# Fitting a helical minibinder to a Helicobacter DUF2018 protein

This site on a DUF2018 family protein from Helicobacter mixes greasy side chains with charged ones, spread over helices and loops. A binder has to cover the nonpolar surface while compensating any polar groups that it cuts off from water.

Target sequence: MDIFFEGTPLDKWKEIILNASPTLVGLELEALLERVAVYEALLEAQNIDIESAFKQYYFDEANKEILSAAKNNLAIDSMAKILGNYE

Starting 65-residue minibinder: MTRAERQVERVIRSFERAARRTSNLDRLFRLFASYLYFAYEANAISERVFERAVSRLERIYERYR

Predicted structure:
């Protein structure tokens, strides 16, 4: 019937994370941490000050829409990974 | 098949397996339908892929309700 889909992809991703099996959630969270760790290692290898670079990107209004779209796409991809293995 | 279509296919097959075992089919359906809706809104899947996927999800839902 008519089901209203409220919120953002991030809101729904949070709902999935909080309510999916602990095993699936644990695997996804570990994968996200591994990705961040790899990206940070690659940036440090290029002598980038990660803290400074993050602030410069995050608080630049020119990046606001790009960052929002990127977060939504990451949430959608993460939802697909959890739901695709939902057992 | 495109990458997006393969991803949706995997999700729907997963719903079919989970729908057999779930104690709350309505909640499960809403979670999976929300993924499809947001993927469509973000232009990750086309309208055609979305409509077909929702129709498949609804048929599975009716099978196990």
């Amino acid at each position: 019937m008519d089901i209203f889909f409220e919120g953002t992809p991030l809101d729904k991703w949070k709902e999935i994370i909080l309510n999916a099996s602990p095993t699936l959630v644990g695997l996804e969270l570990e994968a996200l941490l591994e990705r961040v760790a790899v990206y940070e290692a690659l940036l440090e290898a290029q002598n980038i000050d990660i803290e400074s670079a993050f602030k410069q990107y995050y608080f630049d209004e020119a990046n606001k829409e790009i960052l929002s779209a990127a977060k939504n796409n990451l949430a959608i991809d993460s939802m697909a990974k959890i739901l695709g293995n939902y057992e | 098949m495109t990458r997006a279509e393969r991803q949706v296919e995997r999700v729907i097959r997963s719903f079919e397996r989970a729908a057999r075992r779930t104690s709350n089919l309505d909640r499960l359906f809403r979670l999976f339908a929300s993924y499809l809706y947001f993927a469509y809104e973000a232009n990750a899947i086309s309208e055609r892929v979305f409509e077909r996927a929702v129709s498949r999800l609804e048929r599975i839902y009716e099978r196990y309700r």

All structures and binding outcomes here were computed, not measured. Each candidate was made from the best design so far, called the template, and compared with it.

## Candidate 1: tyrosine 37 to tryptophan, phenylalanine 38 to glutamate

On the binder's second helix, Tyr37 rested on target Phe5, and Phe38 lay among target Thr8, Pro9, Lys12 and Ile76. The candidate ranked far worse. No reliable binding arrangement emerged. Burying a carboxylate in place of a ring was a plausible cause, though the larger tryptophan may have contributed.

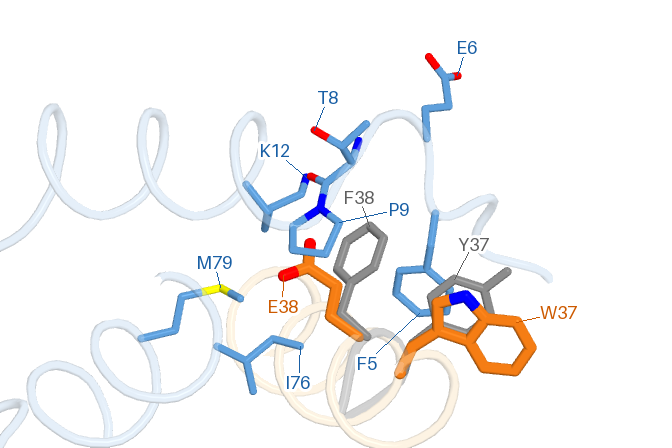
Phenylalanine 38 to glutamate and tyrosine 37 to tryptophan, overlaid on the earlier pose, with old side chains gray, new ones orange, and target residues including Phe5, Pro9 and Ile76 blue. Here and below, any dashes link polar atoms that lie close in one sampled model; some don't hold up in repeat predictions, and the text doesn't count them.

## Candidate 2: alanine 18 to isoleucine, leucine 31 to histidine

Ala18, on the binder's first helix, grazed target Tyr86, while Leu31, on the second, lay against target Glu15. This pair ranked better and became the template. Ile18 settled against that tyrosine, and His31 hydrogen-bonded to the glutamate while reaching target Ile16 and Asn19. Fuller packing, a better polar match, or both could have helped.

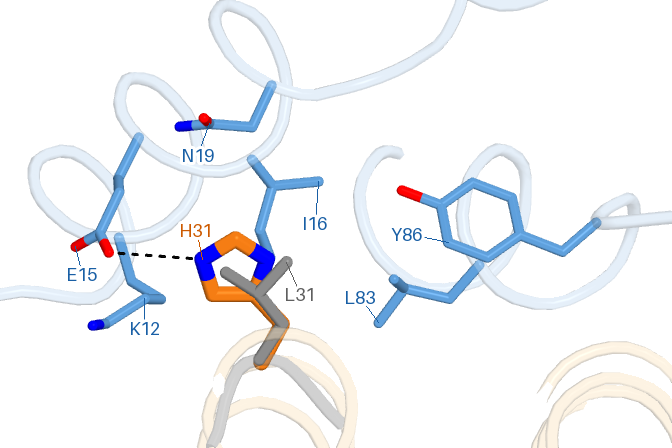
Leucine 31 to histidine, with target Glu15, Ile16 and Asn19.

## Candidate 3: arginine 3 to leucine, arginine 27 to glutamate

Binder Arg3 formed a salt bridge with target Asp77, and binder Arg27 hydrogen-bonded to target Asn19. Replacing both ranked worse, so the template stood. Leu3 found no lasting partner, and Glu27 sat near the like charge of target Glu15. Lost attraction and added repulsion probably worked together.

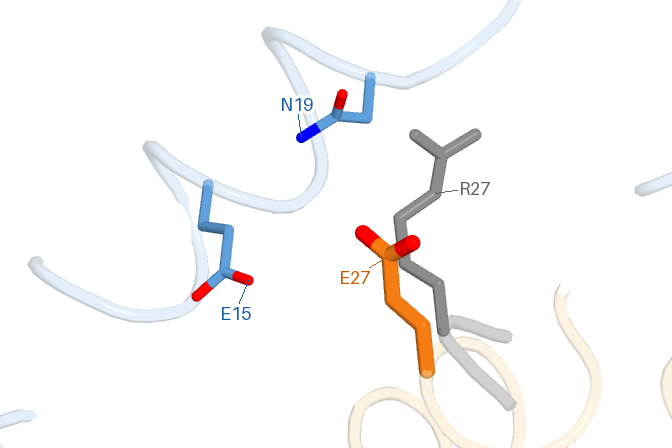
Arginine 27 to glutamate, with target Glu15 and Asn19.

## Candidate 4: leucine 28 to valine

Leu28, early in the binder's second helix, leaned on target Tyr86. This single replacement ranked far worse and was dropped. Valine kept no steady contact with the target. Although also hydrophobic, it is one carbon shorter and apparently could not reach the ring.

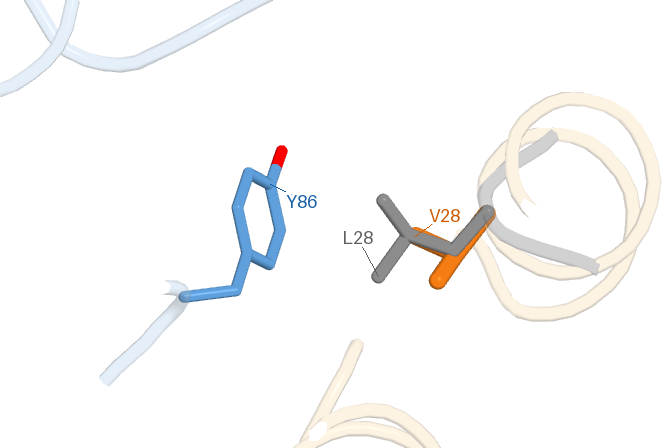
Leucine 28 to valine, with target Tyr86.

## Candidate 5: arginine 21 to isoleucine, tyrosine 35 to phenylalanine

From a binder loop, Arg21 hydrogen-bonded to the backbone of target Glu87. Binder Tyr35 covered target Ile76, Met79, Ala80 and Leu83. The result ranked far worse and was discarded. Ile21 lost contact, Phe35 no longer reached target Ile76, and hydrogen bonds from binder Arg27 and His31 disappeared. Either replacement could have unsettled the interface.

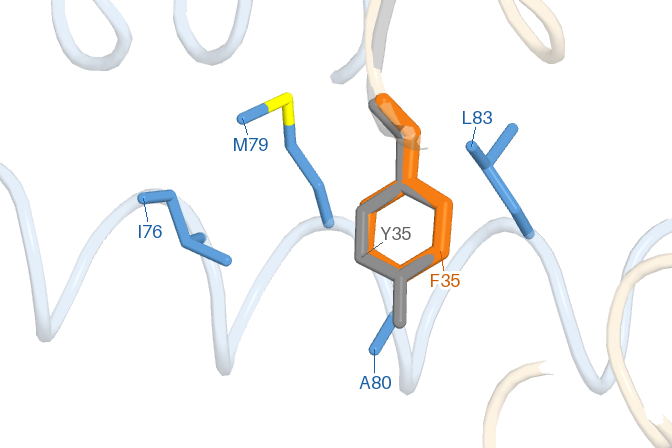
Tyrosine 35 to phenylalanine, with target Ile76, Met79, Ala80 and Leu83.

## Candidate 6: leucine 28 to lysine, phenylalanine 38 to asparagine

Binder Leu28 met target Tyr86, and binder Phe38 met target Thr8, Pro9, Lys12 and Ile76. A far worse ranking left the template unchanged. Lys28 still touched the tyrosine, but Asn38 kept only the proline and isoleucine. Putting polar groups at two hydrophobic contacts likely carried a desolvation cost.

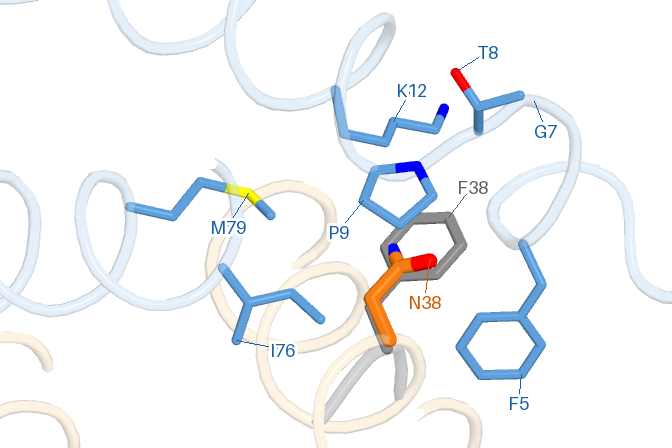
Phenylalanine 38 to asparagine, with target Thr8, Pro9, Lys12 and Ile76.

## Candidate 7: serine 34 to alanine

Ser34, midway along the binder's second helix, sat against target Lys12. Alanine ranked better and was carried forward. It kept that contact and added target Phe5, while binder Tyr37 gained target Ile3 and Phe4, and binder Phe38 also reached Phe5. Removing the hydroxyl seemingly let the target's greasy N-terminal segment fit more closely.

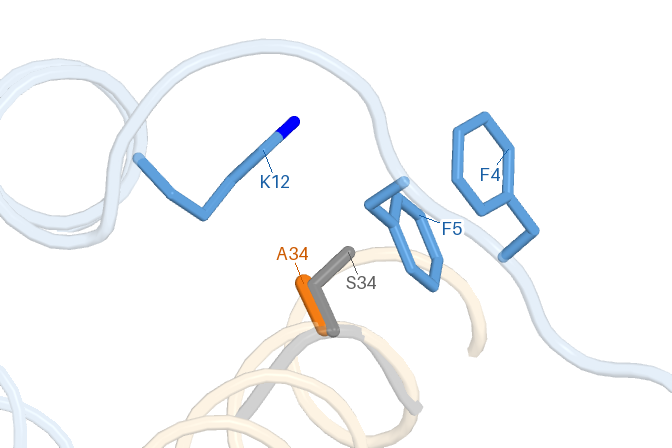
Serine 34 to alanine, with target Phe4, Phe5 and Lys12.

## Candidate 8: serine 14 to methionine, arginine 30 to leucine

Binder Ser14 hydrogen-bonded to the backbone of target Leu83 and Tyr86, whereas binder Arg30 only brushed target Phe5. The ranking was about the same, and neither replacement was kept. Leu30 stayed marginal. Met14 lay along target Gly84 through Glu87, and its extra packing may have offset the hydrogen bonds lost there and elsewhere.

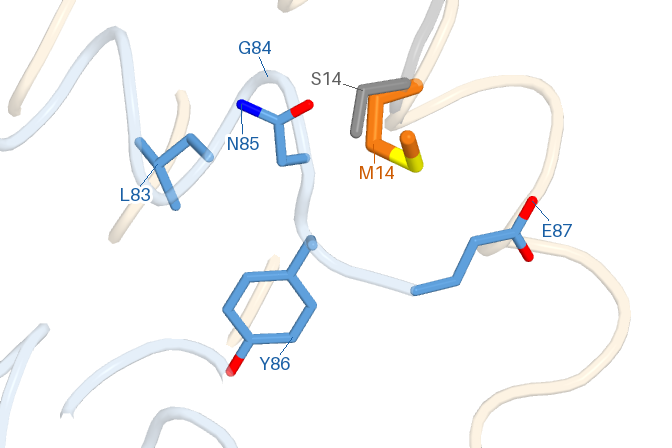
Serine 14 to methionine, with target Leu83 through Glu87.

## Candidate 9: arginine 17 to glutamate, arginine 27 to aspartate

Binder Arg17 hydrogen-bonded to the backbone of target Tyr86, and binder Arg27 to target Asn19. The double replacement ranked worse and was set aside. Neither acid held a contact. Both are shorter than arginine and cannot donate hydrogen bonds when ionized, which probably suited them poorly to these sites.

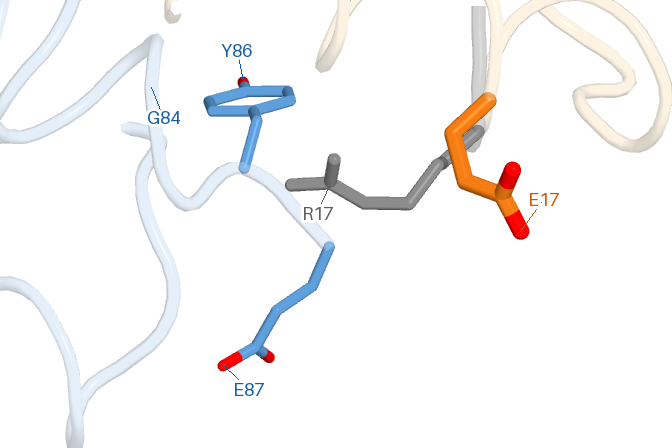
Arginine 17 to glutamate, with target Gly84, Tyr86 and Glu87.

## Candidate 10: alanine 39 to arginine

Ala39, late in the binder's second helix, scarcely reached target Ile76. Arginine left the ranking essentially unchanged and was not adopted. It lay against that isoleucine and formed a salt bridge with target Asp77, but binder Gln7 lost its hydrogen bond to the same aspartate. One polar interaction may simply have replaced another.

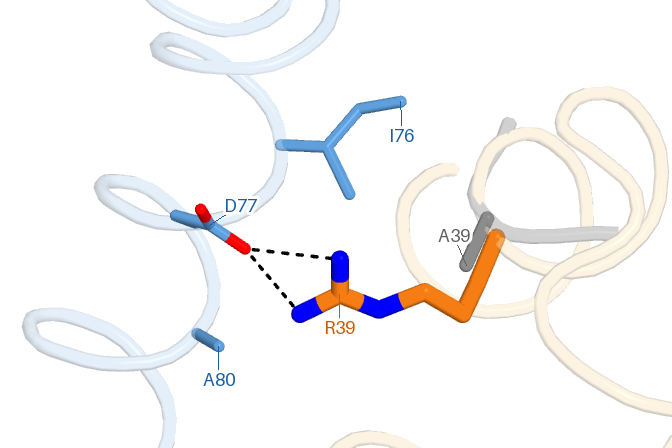
Alanine 39 to arginine, with target Ile76, Asp77 and Ala80.

## Candidate 11: histidine 31 to isoleucine

Binder His31 hydrogen-bonded to target Glu15 and touched target Ile16 and Asn19. With isoleucine the design ranked worse, so histidine stayed. Ile31 made only nonpolar contacts, with target Ile16 and Leu83, suggesting that this partly polar spot favored a side chain able to hydrogen-bond.

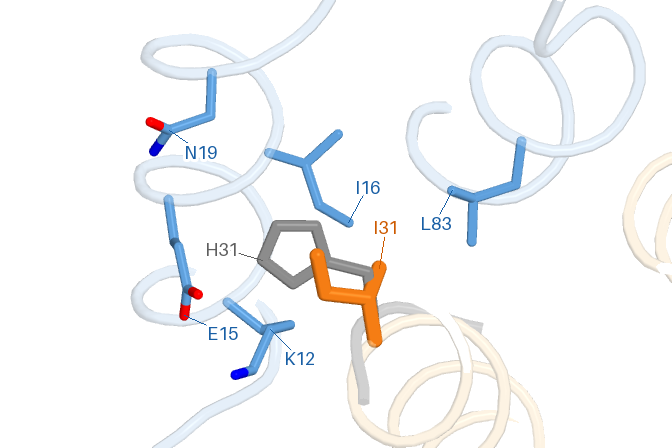
Histidine 31 to isoleucine, with target Glu15, Ile16, Asn19 and Leu83.

## Candidate 12: alanine 34 to leucine, glutamate 58 to lysine

Binder Ala34 touched target Phe5 and Lys12, and Glu58, on the binder's third helix, touched target Met1. This candidate ranked far worse and went no further. Leu34 added target Phe4 and Glu15, while Lys58 had no steady partner. Leucine may have crowded a tight space, but the charge reversal could also have been responsible.

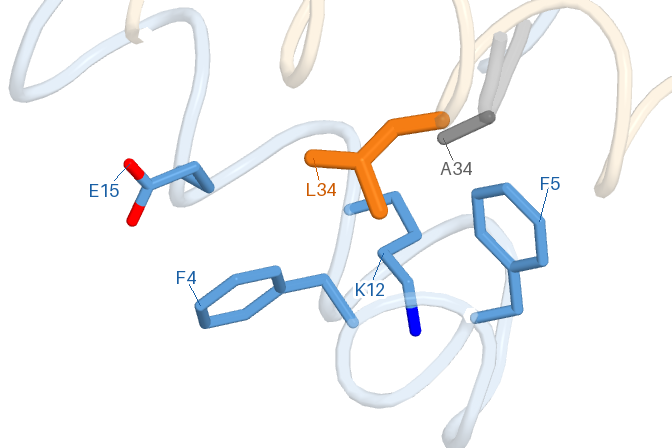
Alanine 34 to leucine, with target Phe4, Phe5, Lys12 and Glu15.

## Candidate 13: glutamine 7 to aspartate, serine 14 to asparagine

On the binder's first helix, Gln7 hydrogen-bonded to target Asp77 and touched target Ala80, while Ser14 bonded to the backbone of target Leu83 and Tyr86. Together the replacements ranked better, and both entered the template. Asn14 kept those backbone bonds and added one to target Gly84, and binder His31 gained a bond to target Tyr86. These gains plausibly outweighed placing Asp7 near the like-charged target Asp77, although neither replacement was tested alone.

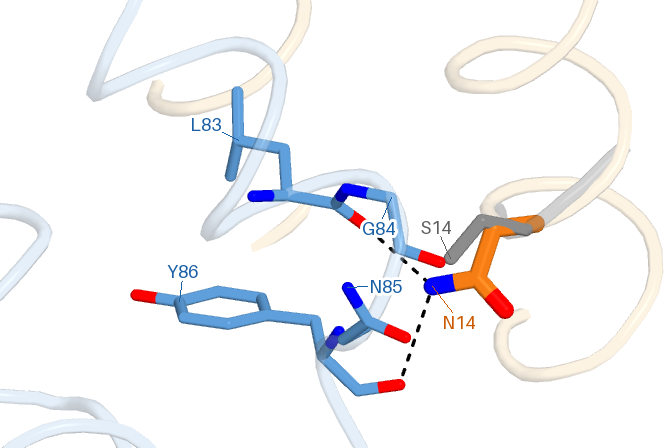
Serine 14 to asparagine, with target Leu83 through Tyr86.

## Candidate 14: alanine 33 to leucine

Binder Ala33 rested on target Ile3 and Phe5. Leucine ranked about level with the template, which was retained. It touched the same two residues, so the added bulk apparently found little more to cover.

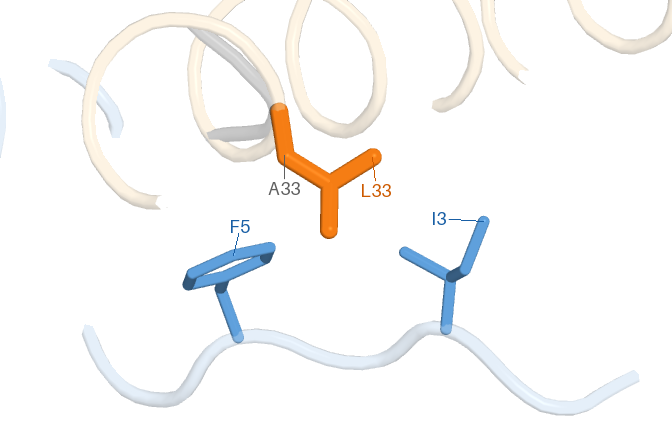
Alanine 33 to leucine, with target Ile3 and Phe5.

## Candidate 15: alanine 39 to tryptophan

Binder Ala39 still made only glancing contact with target Ile76. Tryptophan ranked far worse and was rejected. It lay on target Ile76 and Asp77, but binder His31 lost its hold on target Asn19 and Tyr86. Unlike flexible arginine, the rigid ring may have shifted the helix.

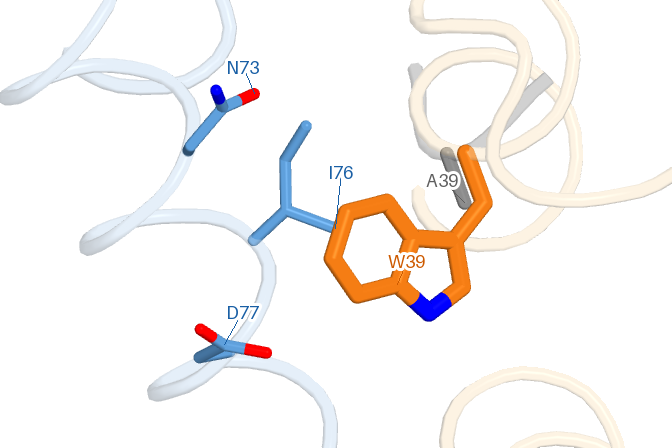
Alanine 39 to tryptophan, with target Asn73, Ile76 and Asp77.

## Candidate 16: histidine 31 to leucine, phenylalanine 38 to leucine

Binder His31 touched target Ile16 and Asn19 and bonded to target Tyr86. Binder Phe38 nestled among target Phe5, Gly7, Thr8, Pro9, Lys12 and Ile76. The two leucines ranked far worse and were not kept. Leu31 touched only target Glu15, and Leu38 only target Pro9, Lys12 and Met79. Hydrophobicity alone seemingly could not replace the hydrogen bond, the broad ring, or both.

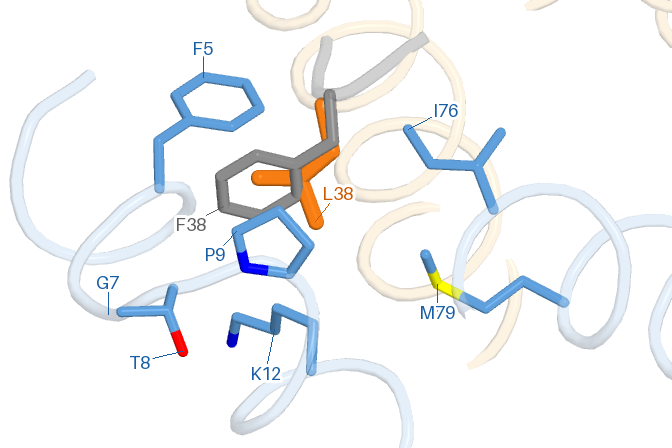
Phenylalanine 38 to leucine, with target Phe5, Pro9, Lys12, Ile76 and Met79.

## The final design

Candidate 13 was the best overall and ranked far better than the start, with a confidently predicted interface. It carried glutamine 7 to aspartate, serine 14 to asparagine, alanine 18 to isoleucine, leucine 31 to histidine and serine 34 to alanine.

Final sequence: MTRAERDVERVIRNFERIARRTSNLDRLFRHFAAYLYFAYEANAISERVFERAVSRLERIYERYR

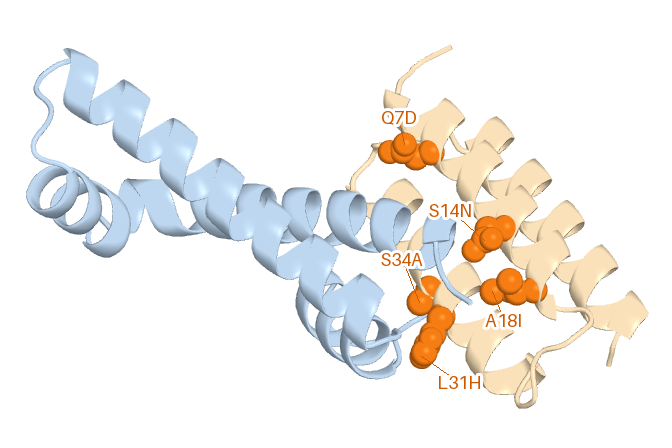
The final complex, with the target pale blue, the binder pale orange, and side chains that differ from the start as orange spheres.

## What this target wants

The binder's first two helices carried the modelled interface. The predictions favored hydrophobic Ile18, Leu28 and Phe32 around target Tyr86, Val11 and Tyr35 over target Ala80 and Leu83, and aromatic Tyr37 and Phe38 against the target's N-terminal segment, with a small, nonpolar Ala34 beside them. Favored designs also offered hydrogen bonds from binder Asn14 and His31 and kept arginines at binder positions 3, 17 and 27.

The clearest things to avoid, each tested alone, were a shortened side chain at binder position 28, an aliphatic one at 31 and a bulky ring at 39. Less certainly, because the replacements came in pairs, the predictions disfavored acids at 17 and 27, extra bulk at 34, and giving up Arg21, Tyr35 or Phe38.